# Shaping an antibody Fv against an antibiotic biosynthesis monooxygenase

How can a binder cover hydrophobic side chains without stranding the charged groups beside them? This largely helical site on an antibiotic biosynthesis monooxygenase from Pseudomonadota poses that problem, mixing leucines and phenylalanines with acidic residues and arginines.

Target sequence: MIGRVWRGWAKPETADAYERLLTTETLPALHRIDGYKGSYFMRRTLETNEVEFVEITFWDSMETIVAFAGEDCTKAVVPLDTQAFLTRFDDRSAHFQATWCP

Starting Fv: VH: EVQLVQSGAEVKKPGASVKVSCKASGYTFGFGRFHWVRQAPGQGLEWIGGINVVFNVTKYRQKFQGRVTMTADTSTSTVYMELSSLRSEDTAVYYCARIYYELDEDGDLEVKIVWGQGTLVTVSS VL: DVQVTQSPSSLSASVGDRVTITCRSSQSPSKSSSLLYRSWYLHKPGKAPQLLIYETSTRASGVPDRFSGSGSGTDFTLTISSLQPEDFATYYCMQSQNLSATFGQGTKVEIK

Predicted starting complex, target first:
Amino acid sequence: MIGRVWRGWAKPETADAYERLLTTETLPALHRIDGYKGSYFMRRTLETNEVEFVEITFWDSMETIVAFAGEDCTKAVVPLDTQAFLTRFDDRSAHFQATWCP
Amino acid sequence: EVQLVQSGAEVKKPGASVKVSCKASGYTFGFGRFHWVRQAPGQGLEWIGGINVVFNVTKYRQKFQGRVTMTADTSTSTVYMELSSLRSEDTAVYYCARIYYELDEDGDLEVKIVWGQGTLVTVSS
Amino acid sequence: DVQVTQSPSSLSASVGDRVTITCRSSQSPSKSSSLLYRSWYLHKPGKAPQLLIYETSTRASGVPDRFSGSGSGTDFTLTISSLQPEDFATYYCMQSQNLSATFGQGTKVEIK
């Protein structure tokens, strides 16, 4: 199992809207992709009041990630409608071998 | 600002196929959720299916599964719906719709829908 | 697939009347799966449908305050507090989750 990690940052006034868009309209659509196994979408407020989001998506293999993200698979897949909610975001996602530890 | 222009009316015989196009113009094509909805004469609105263009994933209403295909061409900013094995009850106006999201003045999430003008498909012998 | 039943199928009303339209679905929607999970549309002949209400009770941009929505579980309603001349149309409810959507059969609101 592969974890794909990405970060984005939002102003405090738009952070809740971004989270709702991601968790309601964006991430659930990934369940239509074979090999997607779910995600965690995490947030914290920084000392600057900017909100940091960490998105971890889980995939069966690097092959399924290449089918999703293309041949340059570390390039982040950031829908343009979500970018308007963010002050900045990672242009690349990091991949990790993931082991479940209950 | 976002507009959807659909292909023109079609007349088809039973058993044929039709492919309706929906060309998006305006800000950005590649981040949309597109849906196809039809209205037969004297009937209500009926959802056919949807496509998420960003992830290239589709979902169809069960009654259309196996005879509908929805695709997108990002180079031409166009989504397509193809319906095969046409029957007389498929006679309808077919609409494409795009769902998109904005922030209101207070920073709250707003949902907006833009509709195409509709495409009349007539299935007759 | 989710089934949605809308009532009444038609009604006659006068300008100024309070109108209530009800939808019942075969299963409760999850608000975590769509912002349109309970939504309402206005449709006039020759025009595209217009979004009125989404997320059960949120008015779409530009929709007058006379339109309100409510609901819980499998039931949700649209209320027009004081019907205006431009409100004579067919109204559709819709339940959505993920990419799926189901419309009610519609309610025709006619002038008395």

All structures and binding effects here are computed predictions that only experiments could confirm. Numbering is sequential along each chain. Binder residues are marked VH or VL, and unmarked residues belong to the target. Each trial is compared with the working design, the best one so far.

## The Glu25 region and the patch around Leu30

What does VH p.Tyr101Lys/VL p.Ser33His do to the starting design?

The modelled interface deteriorates sharply. VH Tyr101, in CDR-H3, lies against Leu21 and Glu25 and hydrogen-bonds to the latter, while VL Ser33 only grazes Thr24. The variant cannot be placed reliably. Lysine may be a poor substitute for the ring despite the nearby acid, but the replacements are not tested separately.

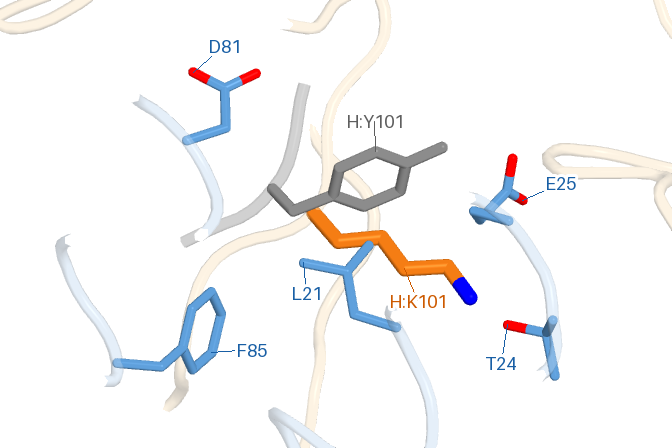
VH p.Tyr101Lys, with the old side chain gray, the new one orange, and target residues including Leu21 and Glu25 blue. Throughout, dashed lines are the polar contacts of just the one model drawn; the text follows the consensus of the predictions, so the two can differ.

How does VH p.Asn52Phe/VL p.Ser32Tyr fare?

It is predicted to be neutral and is not kept. In CDR-H2, VH Asn52 scarcely reaches Ala29, whereas phenylalanine rests against Glu25 and Ala29. VH Lys59 also gains contact with Arg32, and VL position 32 remains peripheral. Added contact alone does not ensure a gain.

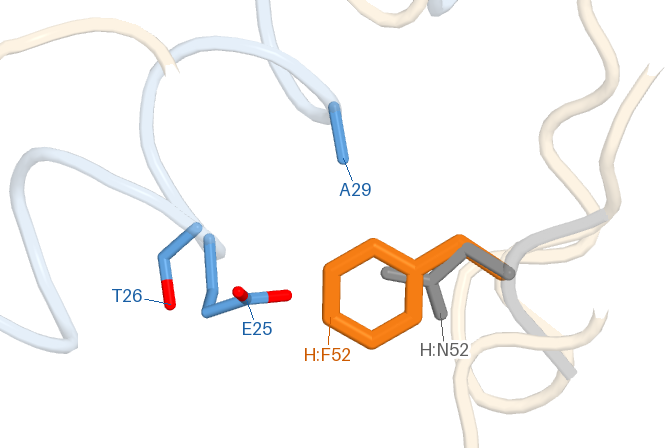
VH p.Asn52Phe beside Glu25, Thr26 and Ala29.

What follows from VH p.Phe55Ile/VH p.Tyr101Asn?

The pair is predicted to be strongly deleterious, leaving no dependable binding geometry. VH Phe55 ordinarily covers Thr26, Ala29, Leu30 and Phe68. Removing both its ring and that of VH Tyr101 probably strips too much packing from two separate patches.

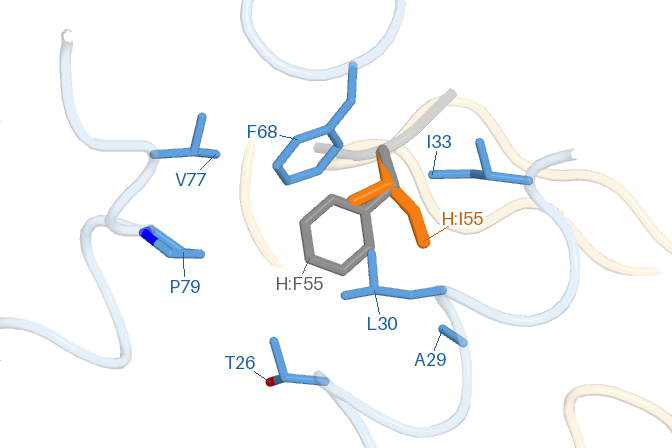
VH p.Phe55Ile near Thr26, Ala29, Leu30 and Phe68.

And VH p.Phe55Asn/VL p.Ser32His?

Again the modelled interface deteriorates severely, with no trustworthy arrangement. Since VL Ser32 only brushes Thr23 and Thr24, the likelier cause is a small polar amide replacing the ring beside Leu30 and Phe68.

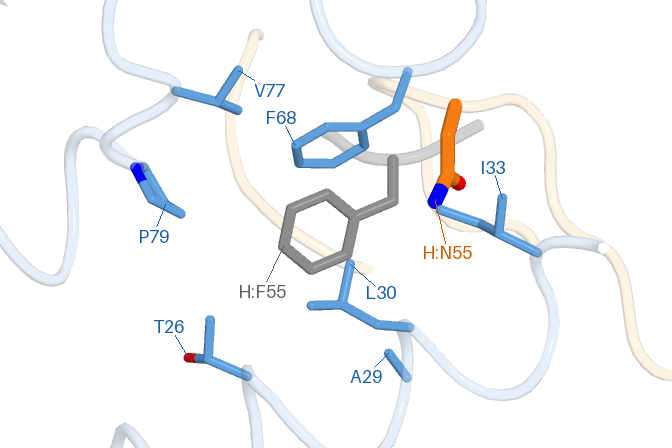
VH p.Phe55Asn, overlaid on the earlier design's pose, near Leu30 and Phe68.

## The flanks near Arg32 and Phe85

What is the effect of VH p.Val57Glu/VH p.Leu109Gln?

The prediction is strongly deleterious. VH Val57 leans on Arg32, and VH Leu109 nestles among Ala17, Arg20, Leu21 and Phe85. Glutamate could in principle pair with arginine, but no convincing complex emerges, perhaps because both replacements put polar groups where hydrocarbon contact is needed.

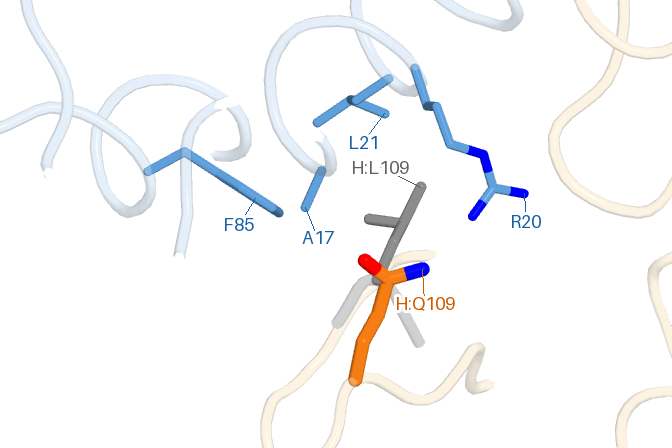
VH p.Leu109Gln, overlaid on the earlier design's pose, among Ala17, Arg20, Leu21 and Phe85.

How does the interface respond to VH p.Asn52Phe/VH p.Gly107Phe?

The modelled interface improves, and both replacements enter the working design. Two marginal contacts become substantial: VH Phe52 meets Thr26 and Ala29, and VH Phe107, in CDR-H3, lies along Glu13. VH Lys59 again gains contact with Arg32. The earlier neutral trial containing VH Phe52 hints that VH Phe107 matters, though neither is tested alone.

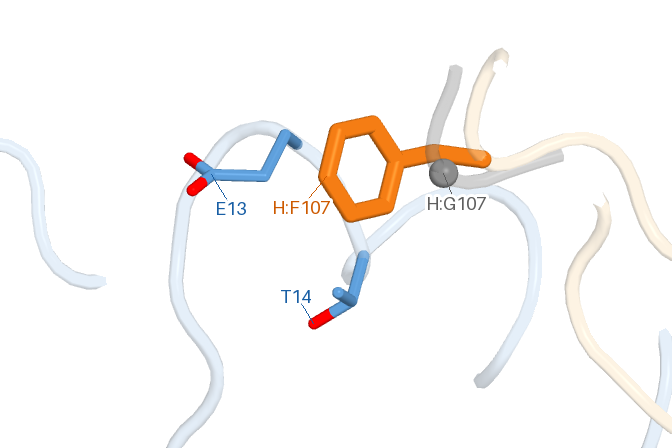
VH p.Gly107Phe beside Glu13 and Thr14.

## CDR-H1 and the loops facing Glu25 and Asp81

What happens with VH p.Phe29Ser alone?

It is predicted to be beneficial and is carried forward. Neither side chain at this CDR-H1 position touches the target consistently. Nearby, VH Arg33 gains packing against Glu25, while VH Phe31 loses its contacts with Pro79 and Leu80. The loop may settle differently, but the contacts do not explain the gain.

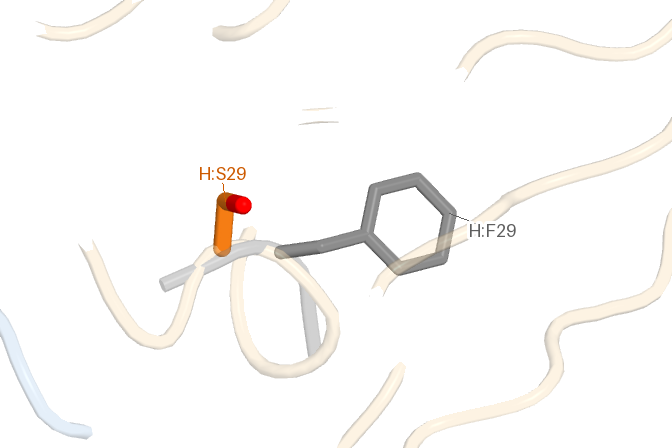
VH p.Phe29Ser, with no target residue close enough to draw.

In this background, what comes of VH p.Tyr101Lys/VL p.Ser34His?

The modelled interface deteriorates greatly, and the binder's placement becomes uncertain. VL Ser34 only skims Thr24 and Glu25 beforehand. Lysine at VH position 101 has now fared badly with different partners, suggesting that the ring against Leu21 and Glu25 is worth more than a complementary charge.

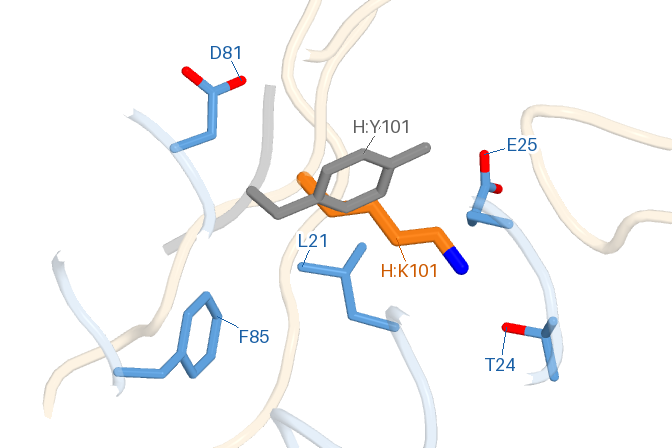
VH p.Tyr101Lys near Leu21, Glu25 and Asp81.

Where does VH p.Tyr100Phe/VH p.Glu102Asp lead?

The modelled interface holds about level, so the working design stays. Before and after, these CDR-H3 positions make only glancing contact with Asp81 and Phe85, respectively. VH Arg33 loses its Glu25 packing, Thr26 hydrogen bond and Asp81 salt bridge without evident cost.

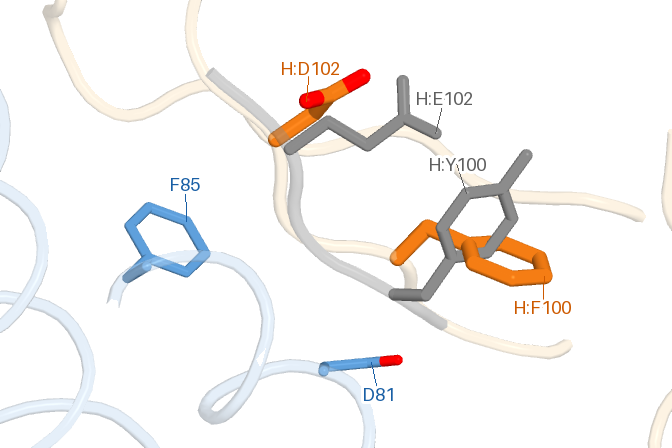
VH p.Tyr100Phe/VH p.Glu102Asp beside Asp81 and Phe85.

## The aromatic side chains of CDR-H2 and CDR-H3

What does adding one hydroxyl and removing another, through VH p.Phe55Tyr/VH p.Tyr101Phe, do?

The exchange is predicted to be beneficial, and both replacements are kept. VH Tyr55 retains the contacts that phenylalanine makes by this stage: Thr26, Leu30, Phe68, Val77 and Pro79. VH Phe101 still covers Leu21 and Glu25 but cannot hydrogen-bond to the acid. Glu25 loses packing with VH Arg33 and accepts a hydrogen bond from VL Ser34, which may compensate. Neither replacement can be credited alone.

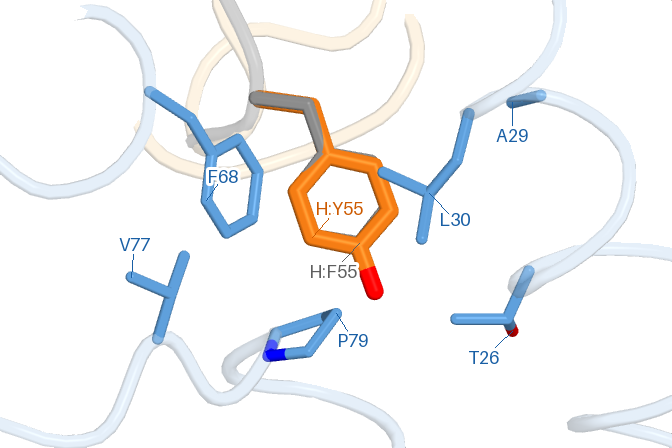
VH p.Phe55Tyr among Thr26, Leu30, Phe68, Val77 and Pro79.

How does removing a ring with VH p.Tyr100Ala turn out?

The change is predicted to be neutral and is not adopted. Only a faint contact with Asp81 disappears. Since phenylalanine is also tolerated here, this side chain seems to contribute little.

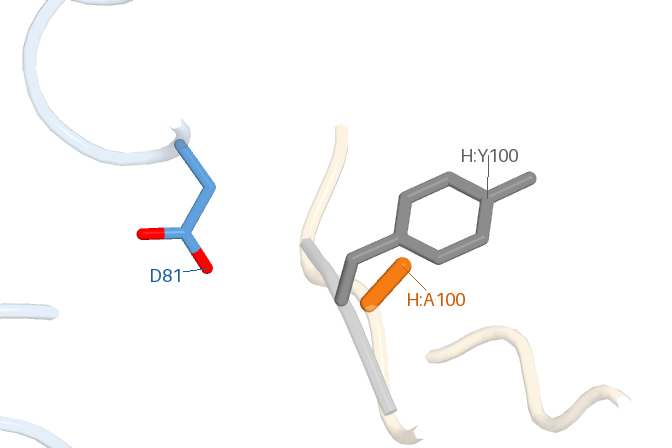
VH p.Tyr100Ala near Asp81.

What about VH p.Phe101Tyr/VL p.Ser34Gly?

The modelled interface deteriorates. Tyrosine recovers its hydrogen bond to Glu25, while glycine gives up the serine's. VH Arg33 leaves Thr26 and Asp81 for a salt bridge with Glu25, and VH Arg98 pairs with Asp81. The previous polar network may fit better, or glycine may loosen CDR-L1.

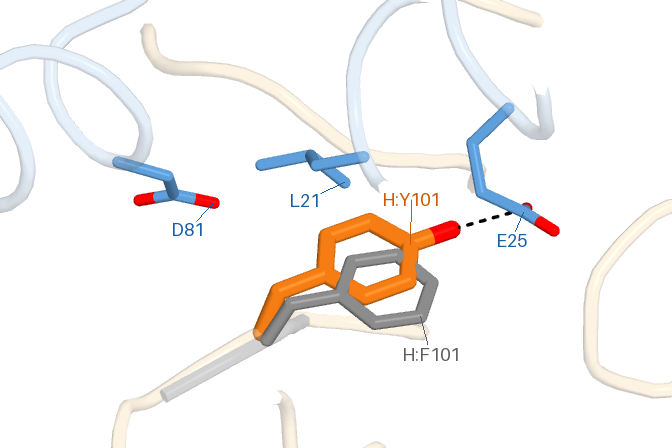
VH p.Phe101Tyr beside Leu21, Glu25 and Asp81.

What results from VH p.Tyr55Val/VH p.Lys59Met?

This combination is predicted to be deleterious. Valine reaches Leu30 and Phe68 but loses Thr26, Val77 and Pro79. Methionine removes a positive charge near Arg32 yet hardly contacts it. Arg32 trades its backbone hydrogen bond with VH Thr58 for one with VL Asn98, and VH Val57 gains Ala29. Lost aromatic coverage plausibly outweighs any relief of repulsion.

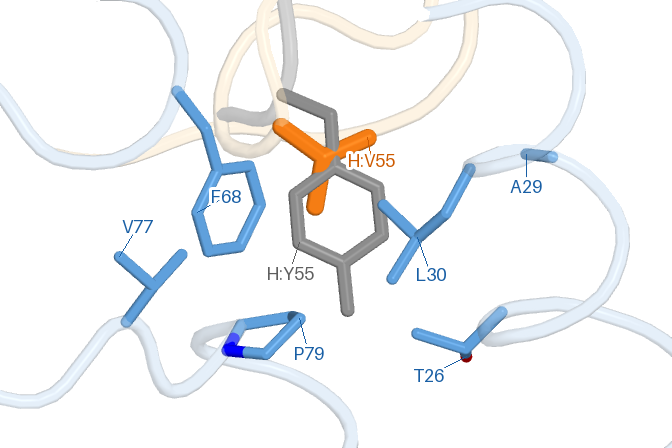
VH p.Tyr55Val near Leu30, Phe68, Val77 and Pro79.

How does VH p.Phe52Tyr/VH p.Thr58Val compare?

Here the modelled interface deteriorates. VH Tyr52 keeps Thr26 and Ala29 but loses the Pro79 contact that phenylalanine now makes. VH Val58 preserves the backbone hydrogen bond to Arg32, and VH Arg33 gains packing against Glu25. The added hydroxyl may displace the ring, although losing threonine could also matter.

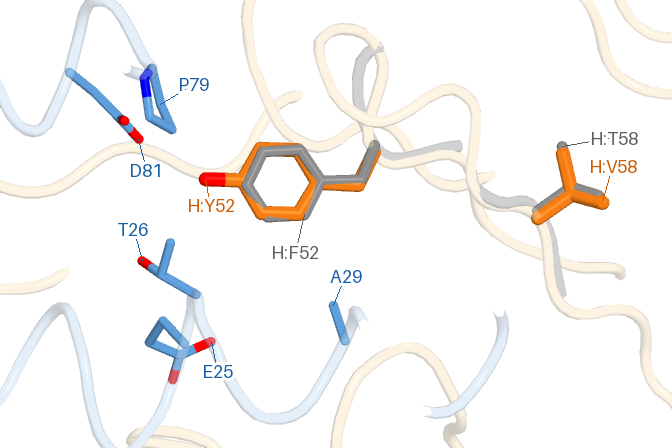
VH p.Phe52Tyr/VH p.Thr58Val with Thr26, Ala29 and Pro79.

## The rim contacts and CDR-L1

What does VH p.Leu103Phe change?

The modelled interface is essentially unchanged, and leucine stays. Either side chain at this CDR-H3 position contacts Thr14 and Phe85, so leucine apparently supplies enough hydrophobic surface.

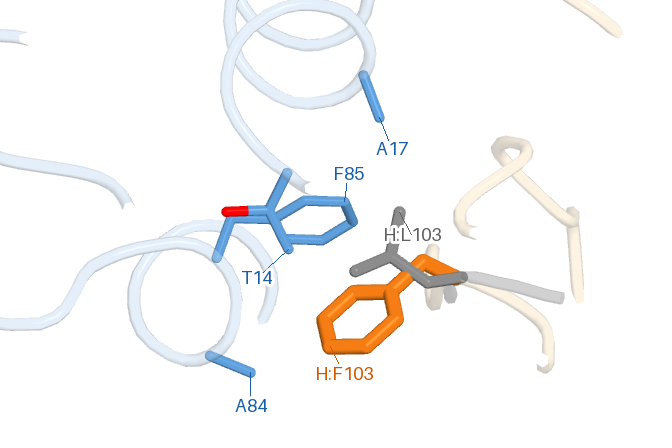
VH p.Leu103Phe near Thr14, Ala17 and Phe85.

What is the outcome of VH p.Val57Trp/VL p.Leu35Tyr?

It is predicted to be highly deleterious. In the working design, VH Val57 sits against Arg32 and Ile33, while VL Leu35 contacts Arg20 and makes a backbone hydrogen bond to Glu25. The larger rings may crowd these sites, but without a credible pose the cause remains unresolved.

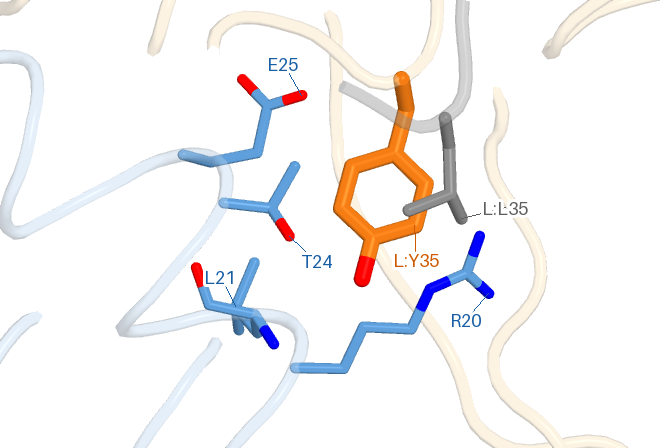
VL p.Leu35Tyr beside Arg20, Leu21, Thr24 and Glu25.

## The whole interface

The best design overall carries VH p.Phe29Ser/VH p.Asn52Phe/VH p.Phe55Tyr/VH p.Tyr101Phe/VH p.Gly107Phe. Its interface is confidently modelled and is predicted to be far better than the starting one.

Final Fv: VH: EVQLVQSGAEVKKPGASVKVSCKASGYTSGFGRFHWVRQAPGQGLEWIGGIFVVYNVTKYRQKFQGRVTMTADTSTSTVYMELSSLRSEDTAVYYCARIYFELDEDFDLEVKIVWGQGTLVTVSS VL: DVQVTQSPSSLSASVGDRVTITCRSSQSPSKSSSLLYRSWYLHKPGKAPQLLIYETSTRASGVPDRFSGSGSGTDFTLTISSLQPEDFATYYCMQSQNLSATFGQGTKVEIK

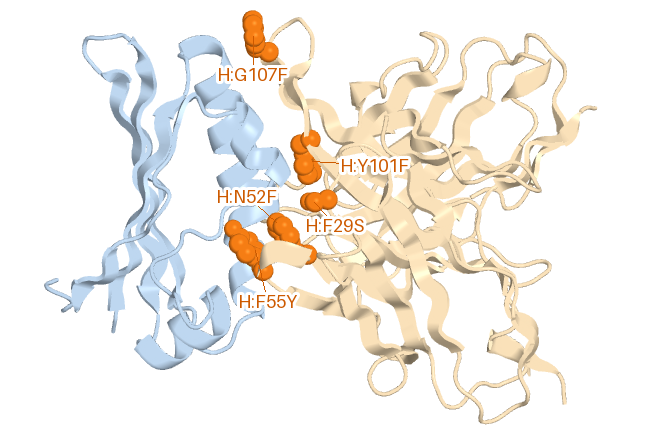
The final complex, with the target pale blue, the binder pale orange, and side chains that differ from the start as orange spheres.

The predictions favor aromatic rings at VH position 55, over Leu30, Phe68, Val77 and Pro79, and at VH position 101, against Leu21 and Glu25. They also favor phenylalanines at VH positions 52 and 107, introduced together, and serine over phenylalanine at VH position 29, outside the direct contacts. Moderate aliphatic side chains appear to suit VH positions 57 and 109 and VL position 35. VH position 103 accepts leucine or phenylalanine, and VH position 100 needs no ring.

Around this packing, the favored model gives the target's charges polar partners: VL Ser34 and the VL Leu35 backbone for Glu25, VH Arg33 for Asp81, VL Glu55 for Arg20, and the VH Thr58 backbone for Arg32. With the caution that the evidence comes from paired replacements, the predictions argue against nonaromatic residues at VH positions 55 and 101, polar ones at VH positions 57 and 109, bulky rings at VH position 57 and VL position 35, tyrosine at VH position 52, and glycine at VL position 34.